Editing a nanobody against ribosomal protein bL21

The target was large ribosomal subunit protein bL21 from Deinococcus geothermalis: MFAIIQSGGKQYRVQEGDVVRVETLKGEAGDKLELKPILVGGNDTLLGDEAARFTVNAEIVEHGLGKKIYIRKYKSGIQYRRRNGHRQPYTAIRITSIA

The starting design was a nanobody of 118 residues: EVQLVESGGGLVQPGGSLRLSCAASDYTISTNLTGWYRQAPGKGREFVAAITSDGMTIYADSVKGRFTISRDNSKNTVYLQMNSLRAEDTAVYYCAAFELTPGYKDYWGQGTQVTVSS

Structure prediction before any mutation:
Amino acid sequence: MFAIIQSGGKQYRVQEGDVVRVETLKGEAGDKLELKPILVGGNDTLLGDEAARFTVNAEIVEHGLGKKIYIRKYKSGIQYRRRNGHRQPYTAIRITSIA
Amino acid sequence: EVQLVESGGGLVQPGGSLRLSCAASDYTISTNLTGWYRQAPGKGREFVAAITSDGMTIYADSVKGRFTISRDNSKNTVYLQMNSLRAEDTAVYYCAAFELTPGYKDYWGQGTQVTVSS
């Protein structure tokens, strides 16, 4: 059984036991979350009000920074060898159940 | 007001193909979950296919390998390409859109008839 959840304007396919990095959420590690799926898949696929009968239970694992990405800066015709590093903040959640 | 308008249905022989279209207004397909359901006479509504904002596709087992869902964001339109049609695919096909914010809202088109018959 899997679900599609929406968090921070993004959609994630999740199964029980998954750890998923989502857009930052308020809370501390160990905090419980109840998320409503937009789709629940398994033997049958459920969307809309049928999917809303389910709850995706999760727990905040951590807040962190993702992979470093480089943002190239343009300077007055001079080749800029160094790039500023930037890491996207995230909240990792563990999916504890889909029911 | 959200409106979904299906088109492309018709009569087709077994083994044939049809492409359904769902044009949306007041609803942005590229940022939401959109899909297709069907209802055969005397039966309940059955899930067919869905596409997420990130382009993930989900299919009912009965149509995998034969149907392809896609979208054209510039036309705010979702498509269902139906190949290798069978008599059991005969149904009214409904476009559906699912908006989470604020809260759960489901939107449905009026449906387009697909008839697969010799």
């Amino acid at each position: 059984m899997f679900a599609i959840i929406q968090s921070g304007g993004k959609q994630y396919r999740v199964q029980e036991g998954d750890v998923v990095r989502v857009e930052t959420l308020k809370g501390e590690a160990g905090d419980k979350l109840e998320l409503k799926p937009i789709l629940v898949g398994g033997n049958d696929t459920l969307l809309g009000d049928e999917a809303a009968r389910f709850t995706v239970n999760a727990e905040i694992v951590e807040h962190g920074l993702g992979k470093k990405i480089y943002i190239r800066k343009y300077k007055s015709g001079i080749q800029y060898r160094r790039r500023n590093g930037h890491r996207q903040p995230y909240t990792a959640i563990r999916i504890t159940s889909i029911a | 007001e959200v409106q979904l308008v299906e088109s492309g249905g018709g009569l087709v022989q077994p083994g044939g193909s049809l492409r359904l279209s769902c044009a949306a207004s007041d609803y942005t397909i590229s940022t939401n979950l959109t899909g297709w359901y069907r209802q055969a006479p005397g039966k309940g509504r059955e899930f067919v296919a869905a596409i997420t904002s990130d382009g993930m596709t989900i299919y009912a087992d009965s149509v995998k390998g034969r149907f392809t869902i896609s979208r054209d964001n510039s036309k705010n339109t979702v498509y269902l390409q139906m190949n290798s049609l069978r008599a059991e695919d005969t149904a009214v096909y409904y476009c559906a859109a699912f908006e989470l914010t604020p809260g759960y809202k489901d939107y449905w088109g009026q449906g387009t008839q697909v008839t697969v018959s010799s």

All structures and binding changes described here came from a computational model assessing predicted interfaces, and none was measured. Residues are numbered sequentially along each chain, without an antibody numbering scheme.

The nanobody sat across a surface made mostly of strands. In its CDR2 loop, Ser53 hydrogen-bonded to the target's Gln11, Thr52 and Met56 lay against the target's Ile4, and Ile58 met the target's Leu39. Leu33 in CDR1, framework residues Tyr37 and Phe47, and Phe98 in CDR3 gathered around the target's Leu47. Also in CDR3, Leu100 and Tyr104 touched the target's Ile38, while Asp106 lay near the target's like-charged Asp49. Each candidate carried edits to the nanobody and was compared with the parent sequence, the best design up to that point.

1. Given tyrosine in place of Met56, the candidate was expected to bind less well than the parent sequence. Methionine had rested against the target's Ile4 and Arg13, whereas the tyrosine candidate could not be placed reliably. A rigid ring may have been hard to accommodate among these particular neighbours.

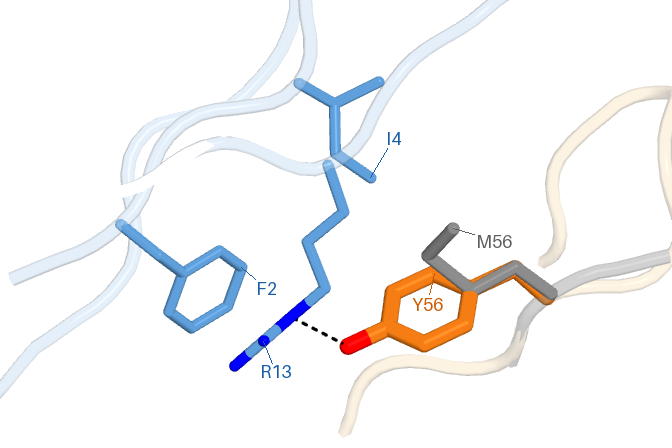
Tyrosine in place of Met56 near the target's Phe2, Ile4 and Arg13, with the old side chain gray, the new one orange and target residues blue. Each close-up shows one of several predicted models, with close polar atoms joined by dashes; the text goes by what most predictions agree on, which may be fewer bonds.

2. Aspartate in place of Asn32, with arginine in place of Ser53, gave a predicted improvement. Asn32 had only grazed the target's Gln11, but Asp32 bonded to it through its own backbone and touched the target's Ile38. Arg53 kept a backbone hydrogen bond to Gln11 and reached the target's Gln6 and Gly9 backbone, as suits a long hydrogen-bond donor. The nanobody's Asp54 also engaged Gln11, and its Asp106 no longer sat near the target's Asp49. The richer polar network probably helped, and both edits were carried forward.

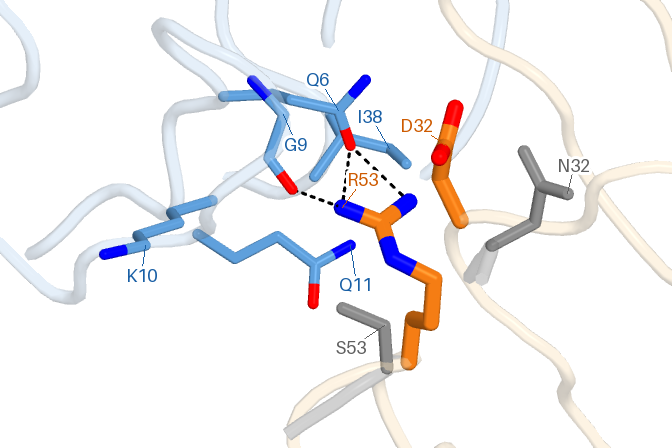
Aspartate in place of Asn32 and arginine in place of Ser53, with the target's Gln6, Gly9, Gln11 and Ile38.

3. With lysine in place of Leu33 and serine in place of Ala50, predicted binding became much weaker. Leu33 had nestled among the target's Ile38, Leu39 and Leu47, and Ala50 had brushed Leu47. No dependable pose emerged for the candidate. Burying a charge among hydrophobic side chains is a likely explanation, although the serine was not tested separately.

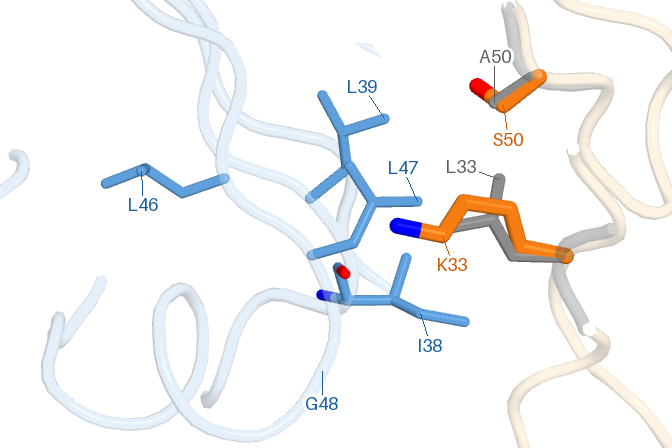
Lysine in place of Leu33 and serine in place of Ala50, overlaid on the parent's pose by the target's Ile38, Leu39 and Leu47.

4. Phenylalanine in place of Leu33, together with arginine in place of Leu100, appeared to compromise binding in the model. Phe33 kept the target's Ile38 and Leu39 but lost its Leu47, as did the nanobody's Phe98. Where Leu100 had made only glancing contacts, Arg100 lay against Ile38 and bonded to the target's Gly48 backbone. The nanobody's Asp106 also returned near the target's Asp49. Looser packing and charge repulsion may have outweighed the new bond.

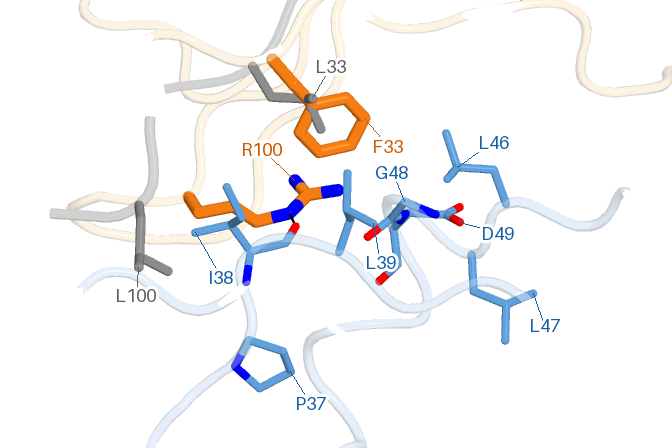
Phenylalanine in place of Leu33 and arginine in place of Leu100, with the target's Ile38, Leu39, Leu47 and Gly48.

5. The candidate with asparagine in place of Asp32 and serine in place of Thr57 was predicted to bind more weakly. Both original residues had hydrogen-bonded through their backbones, Asp32 to the target's Gln11 and Thr57 to its Arg13. The model could not settle on a pose. Either substitute could in principle make the same backbone bond, so the contacts did not explain the loss.

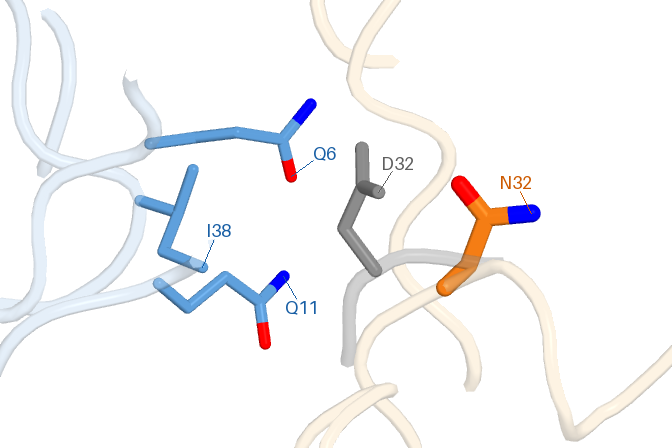
Asparagine in place of Asp32, with the target's Gln6, Gln11 and Ile38.

6. With valine in place of Ala50 and phenylalanine in place of Leu100, the modelled grip was about the same. Val50 only skimmed the target's Leu39 and Leu47. Phe100 turned leucine's light touches into packing against the target's Ile38 and Gly48, but the nanobody's Asp54 stopped resting against the target's Gln11. A gain and a loss may have cancelled, and the parent sequence was kept.

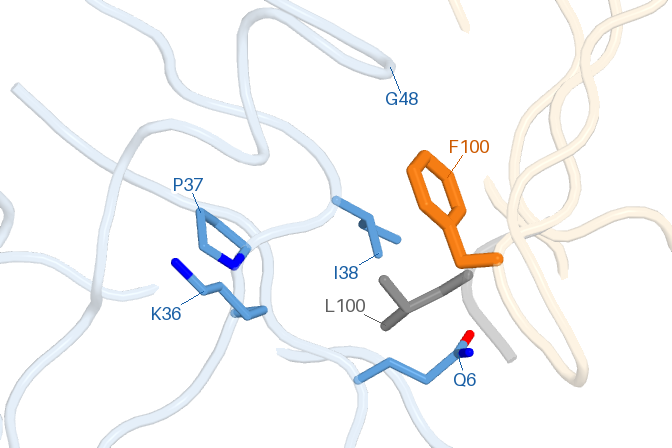
Phenylalanine in place of Leu100, with the target's Gln6, Ile38 and Gly48.

7. Given leucine in place of Thr52 and glutamine in place of Arg53, the candidate was expected to fall far short of the parent sequence. Thr52 had both touched the target's Ile4 and hydrogen-bonded to its Gln11, while Arg53 had bonded to the target's Gln6, Gly9 and Gln11. The new pose was uncertain. Leucine has no hydroxyl and glutamine is shorter than arginine, so either could have disrupted the network.

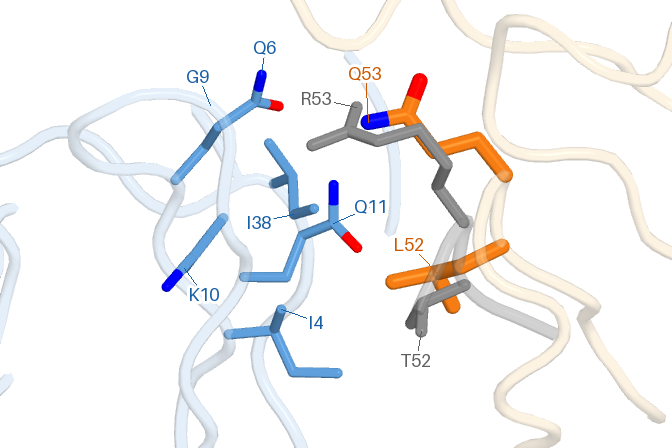
Leucine in place of Thr52 and glutamine in place of Arg53, with the target's Ile4, Gln6, Gly9 and Gln11.

8. Tyrosine in place of Met56, with valine in place of Ile58, was computed to improve on the parent sequence. Tyr56 kept methionine's contacts with the target's Ile4, Gln11 and Arg13 and added its Tyr12. Val58 stayed on the target's Leu39 but traded Ile4 for the target's Phe2. The same tyrosine had fared worse in candidate 1, so context evidently mattered: the smaller valine may have made room, or Asp32 and Arg53 may have steadied the pose. Both edits were carried forward.

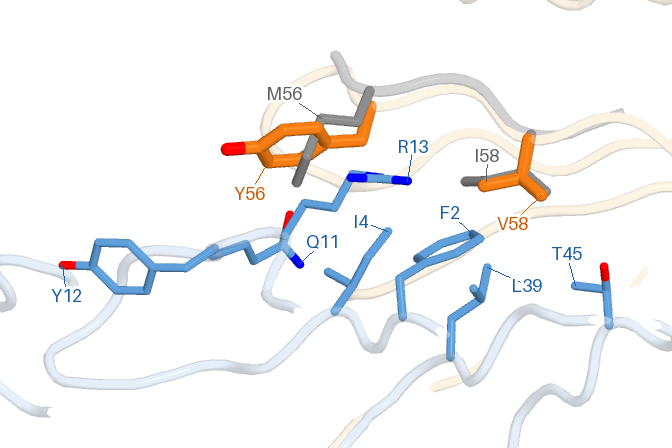
Tyrosine in place of Met56 and valine in place of Ile58, with the target's Phe2, Ile4, Gln11, Tyr12, Arg13 and Leu39.

9. Following the edits to phenylalanine in place of Leu33 and glutamate in place of Asp54, predicted binding dropped sharply. Leu33 had fitted among the target's Ile38, Leu39 and Leu47, and Asp54 had bonded to both the side chain and backbone of the target's Gln11. No reliable arrangement was found. Both substitutes were larger and may have disturbed close fits.

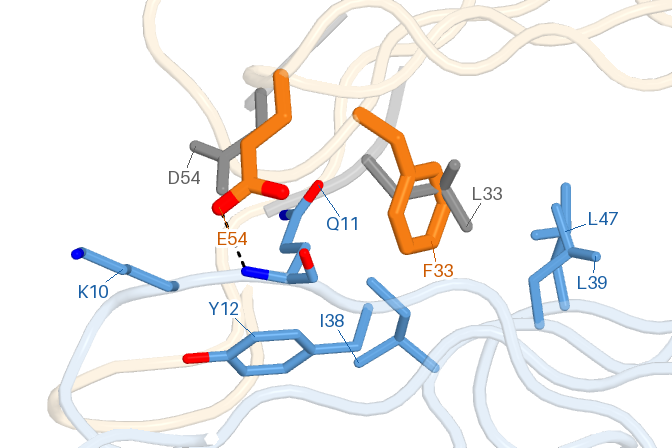
Phenylalanine in place of Leu33 and glutamate in place of Asp54, with the target's Gln11, Ile38, Leu39 and Leu47.

10. In the model, tyrosine in place of Thr52 appeared to compromise binding severely. The threonine had touched the target's Ile4 and bonded to its Gln11, and without it the candidate had no convincing pose. Tyrosine also carries a hydroxyl, but much farther from the backbone. Together with candidate 7, this suggested a space suited to a small polar residue.

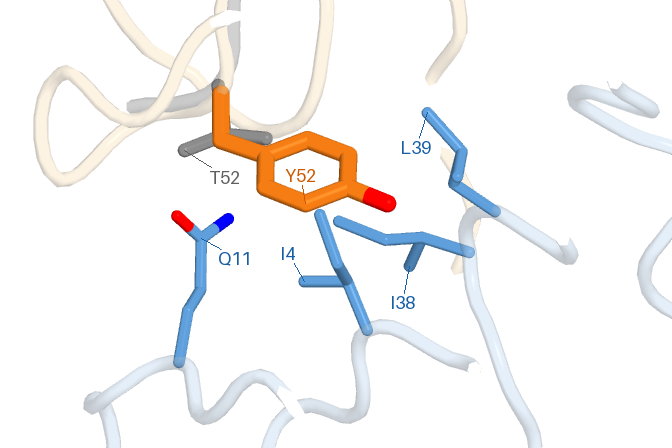
Tyrosine in place of Thr52, overlaid on the parent's pose by the target's Ile4 and Gln11.

11. The candidate with phenylalanine in place of Leu100 was predicted to bind much more tightly. Leucine had touched the target's Gln6 and Ile38; the ring kept Ile38 and exchanged Gln6 for the target's Gly48. Glycine has no side chain, so a flat ring can plausibly lie close against its backbone. In candidate 6, the accompanying Val50 or the different CDR2 may have masked this benefit. Phe100 was carried forward.

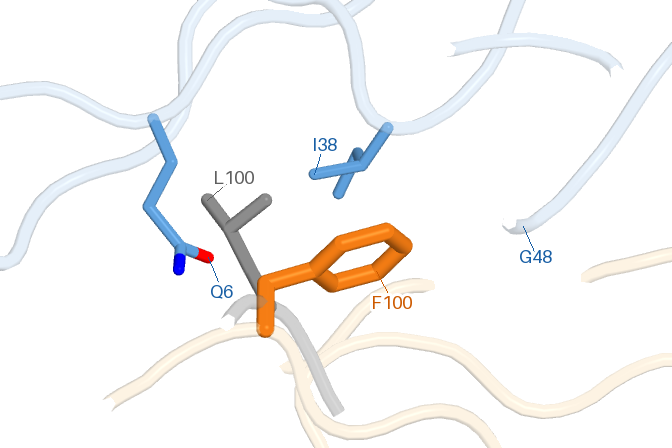
Phenylalanine in place of Leu100, with the target's Gln6, Ile38 and Gly48.

12. With tryptophan in place of Asp32, the modelled grip was far worse. Asp32 had touched the target's Gln6 and made a backbone hydrogen bond to its Gln11, whereas Trp32 held no lasting contact. The damage spread: the nanobody's Arg53 lost its bond to Gln6, and its Tyr56 lost the target's Gln11 and Tyr12. The bulky ring probably unsettled the adjoining CDR2 loop.

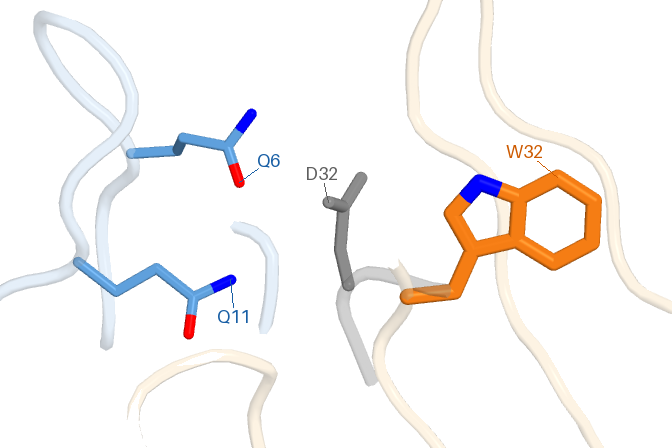
Tryptophan in place of Asp32, with the target's Gln6 and Gln11.

13. Given leucine in place of Phe100 and phenylalanine in place of Tyr104, the candidate was expected to bind far less well. Leu100 kept the target's Ile38 but lost its Gly48. Phe104 still lay against the target's Gly48 and Asp49 but, lacking a hydroxyl, lost the bond to the Asp49 backbone. The nanobody's Tyr37 also left the target's Leu47. Undoing candidate 11 could account for much of this, so the hydroxyl's own worth remained unclear.

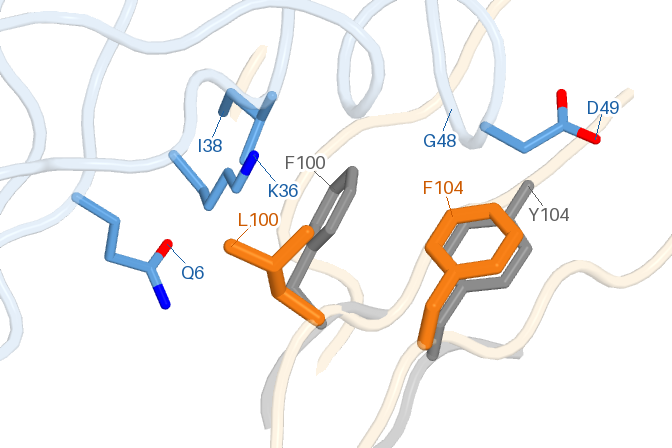
Leucine in place of Phe100 and phenylalanine in place of Tyr104, with the target's Ile38, Gly48 and Asp49.

14. Phenylalanine in place of Tyr56, with threonine in place of Val58, left predicted binding essentially unchanged. Phe56 reproduced tyrosine's contacts with the target's Ile4, Gln11, Tyr12 and Arg13, suggesting that the ring mattered more than the hydroxyl. Thr58, shaped like valine but more polar, kept the target's Phe2 and lost its Leu39. The parent sequence was retained.

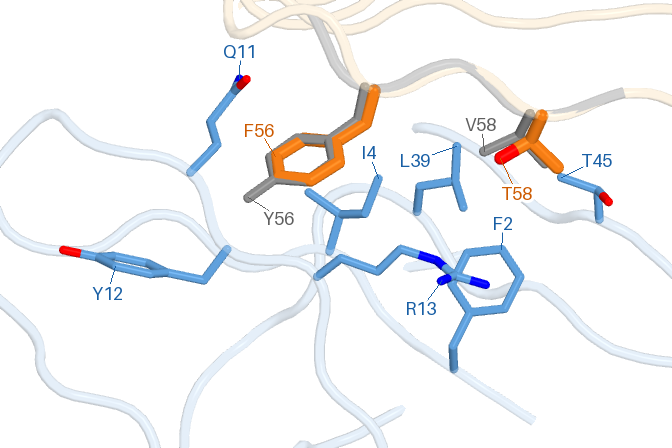
Phenylalanine in place of Tyr56 and threonine in place of Val58, with the target's Phe2, Ile4, Tyr12, Arg13 and Leu39.

15. With tyrosine in place of Leu33 and tyrosine in place of Asp54, predicted binding weakened greatly. The model could not position the candidate with confidence. Large rings may have crowded both leucine's seat among the target's Ile38, Leu39 and Leu47 and aspartate's close bonding to the target's Gln11, although their separate effects were unknown.

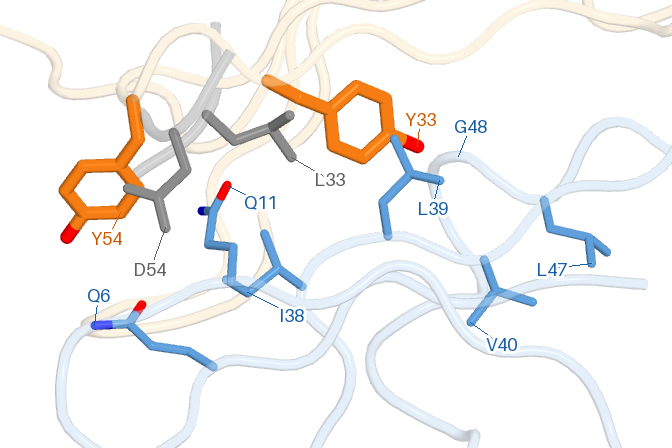
Tyrosines in place of Leu33 and Asp54, with the target's Gln11, Ile38, Leu39 and Leu47.

16. Glutamate in place of Arg53, with serine in place of Asp54, appeared to harm modelled binding badly. Glu53 kept only the backbone bond to the target's Gln11, losing arginine's bonds to the target's Gln6 and Gly9. Ser54 still bonded to Gln11, though no longer to its backbone, and the nanobody's Tyr56 lost contact with that residue. A carboxylate cannot donate hydrogen bonds as arginine does, which probably contributed.

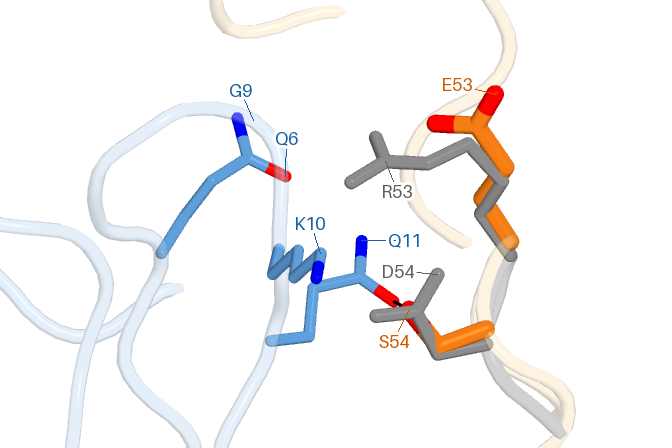
Glutamate in place of Arg53 and serine in place of Asp54, with the target's Gln6, Gly9 and Gln11.

17. The candidate with arginine in place of Tyr56 was predicted to bind much more weakly. The ring had spread across the target's Ile4, Gln11, Tyr12 and Arg13, and its replacement left no trustworthy pose. Arginine would have brought a positive charge close to the target's Arg13 and covered Ile4 poorly, either of which could explain the loss.

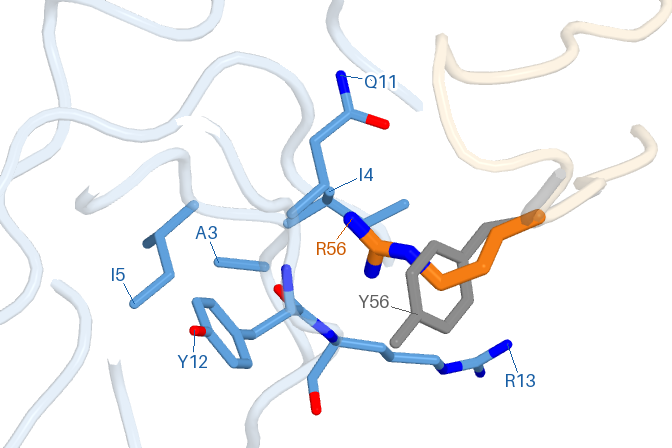
Arginine in place of Tyr56, overlaid on the parent's pose by the target's Ile4, Gln11, Tyr12 and Arg13.

The best design overall was candidate 11, which carried Asp32, Arg53, Tyr56, Val58 and Phe100. Its interface was modelled with confidence, and it was predicted to bind far better than the starting design: EVQLVESGGGLVQPGGSLRLSCAASDYTISTDLTGWYRQAPGKGREFVAAITRDGYTVYADSVKGRFTISRDNSKNTVYLQMNSLRAEDTAVYYCAAFEFTPGYKDYWGQGTQVTVSS

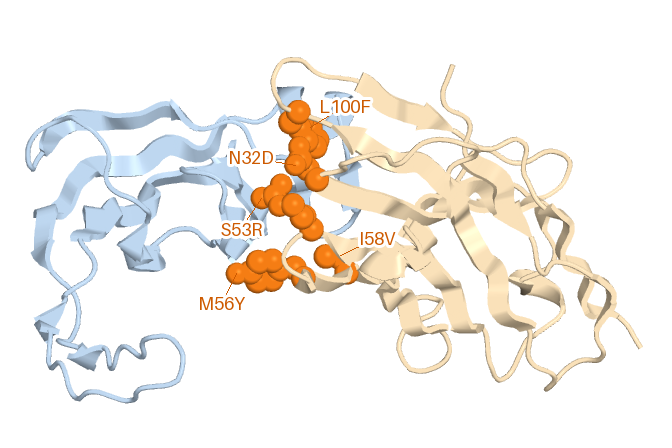
The final complex, with the target pale blue, the nanobody pale orange and the side chains that differ from the start as orange spheres.

The predictions favored a binder that surrounded the target's Gln6, Gly9 and Gln11 with hydrogen bonds. On the nanobody, that meant a small polar threonine at 52, a long donor such as arginine at 53, and compact aspartates at 32 and 54. Beside this network, they favored an aromatic ring at 56 over the target's Ile4, Tyr12 and Arg13, paired with a small branched residue at 58.

Over the target's hydrophobic Ile38, Leu39 and Leu47, they favored leucine at 33, supported by the nanobody's Tyr37, Phe47 and Phe98, which were never varied. The clearest gain from a single edit came from phenylalanine at 100, lying against the target's Ile38 and Gly48, with the nanobody's Tyr104 bonding to the target's Asp49 backbone nearby.

The edits to avoid, by these predictions, were bulky rings at 32 or 52 and arginine at 56. Rings or charge at 33, larger residues at 54, and glutamine or glutamate at 53 also accompanied losses, though only in paired edits. At 56 and 100, the predicted value of a ring depended on the rest of the sequence.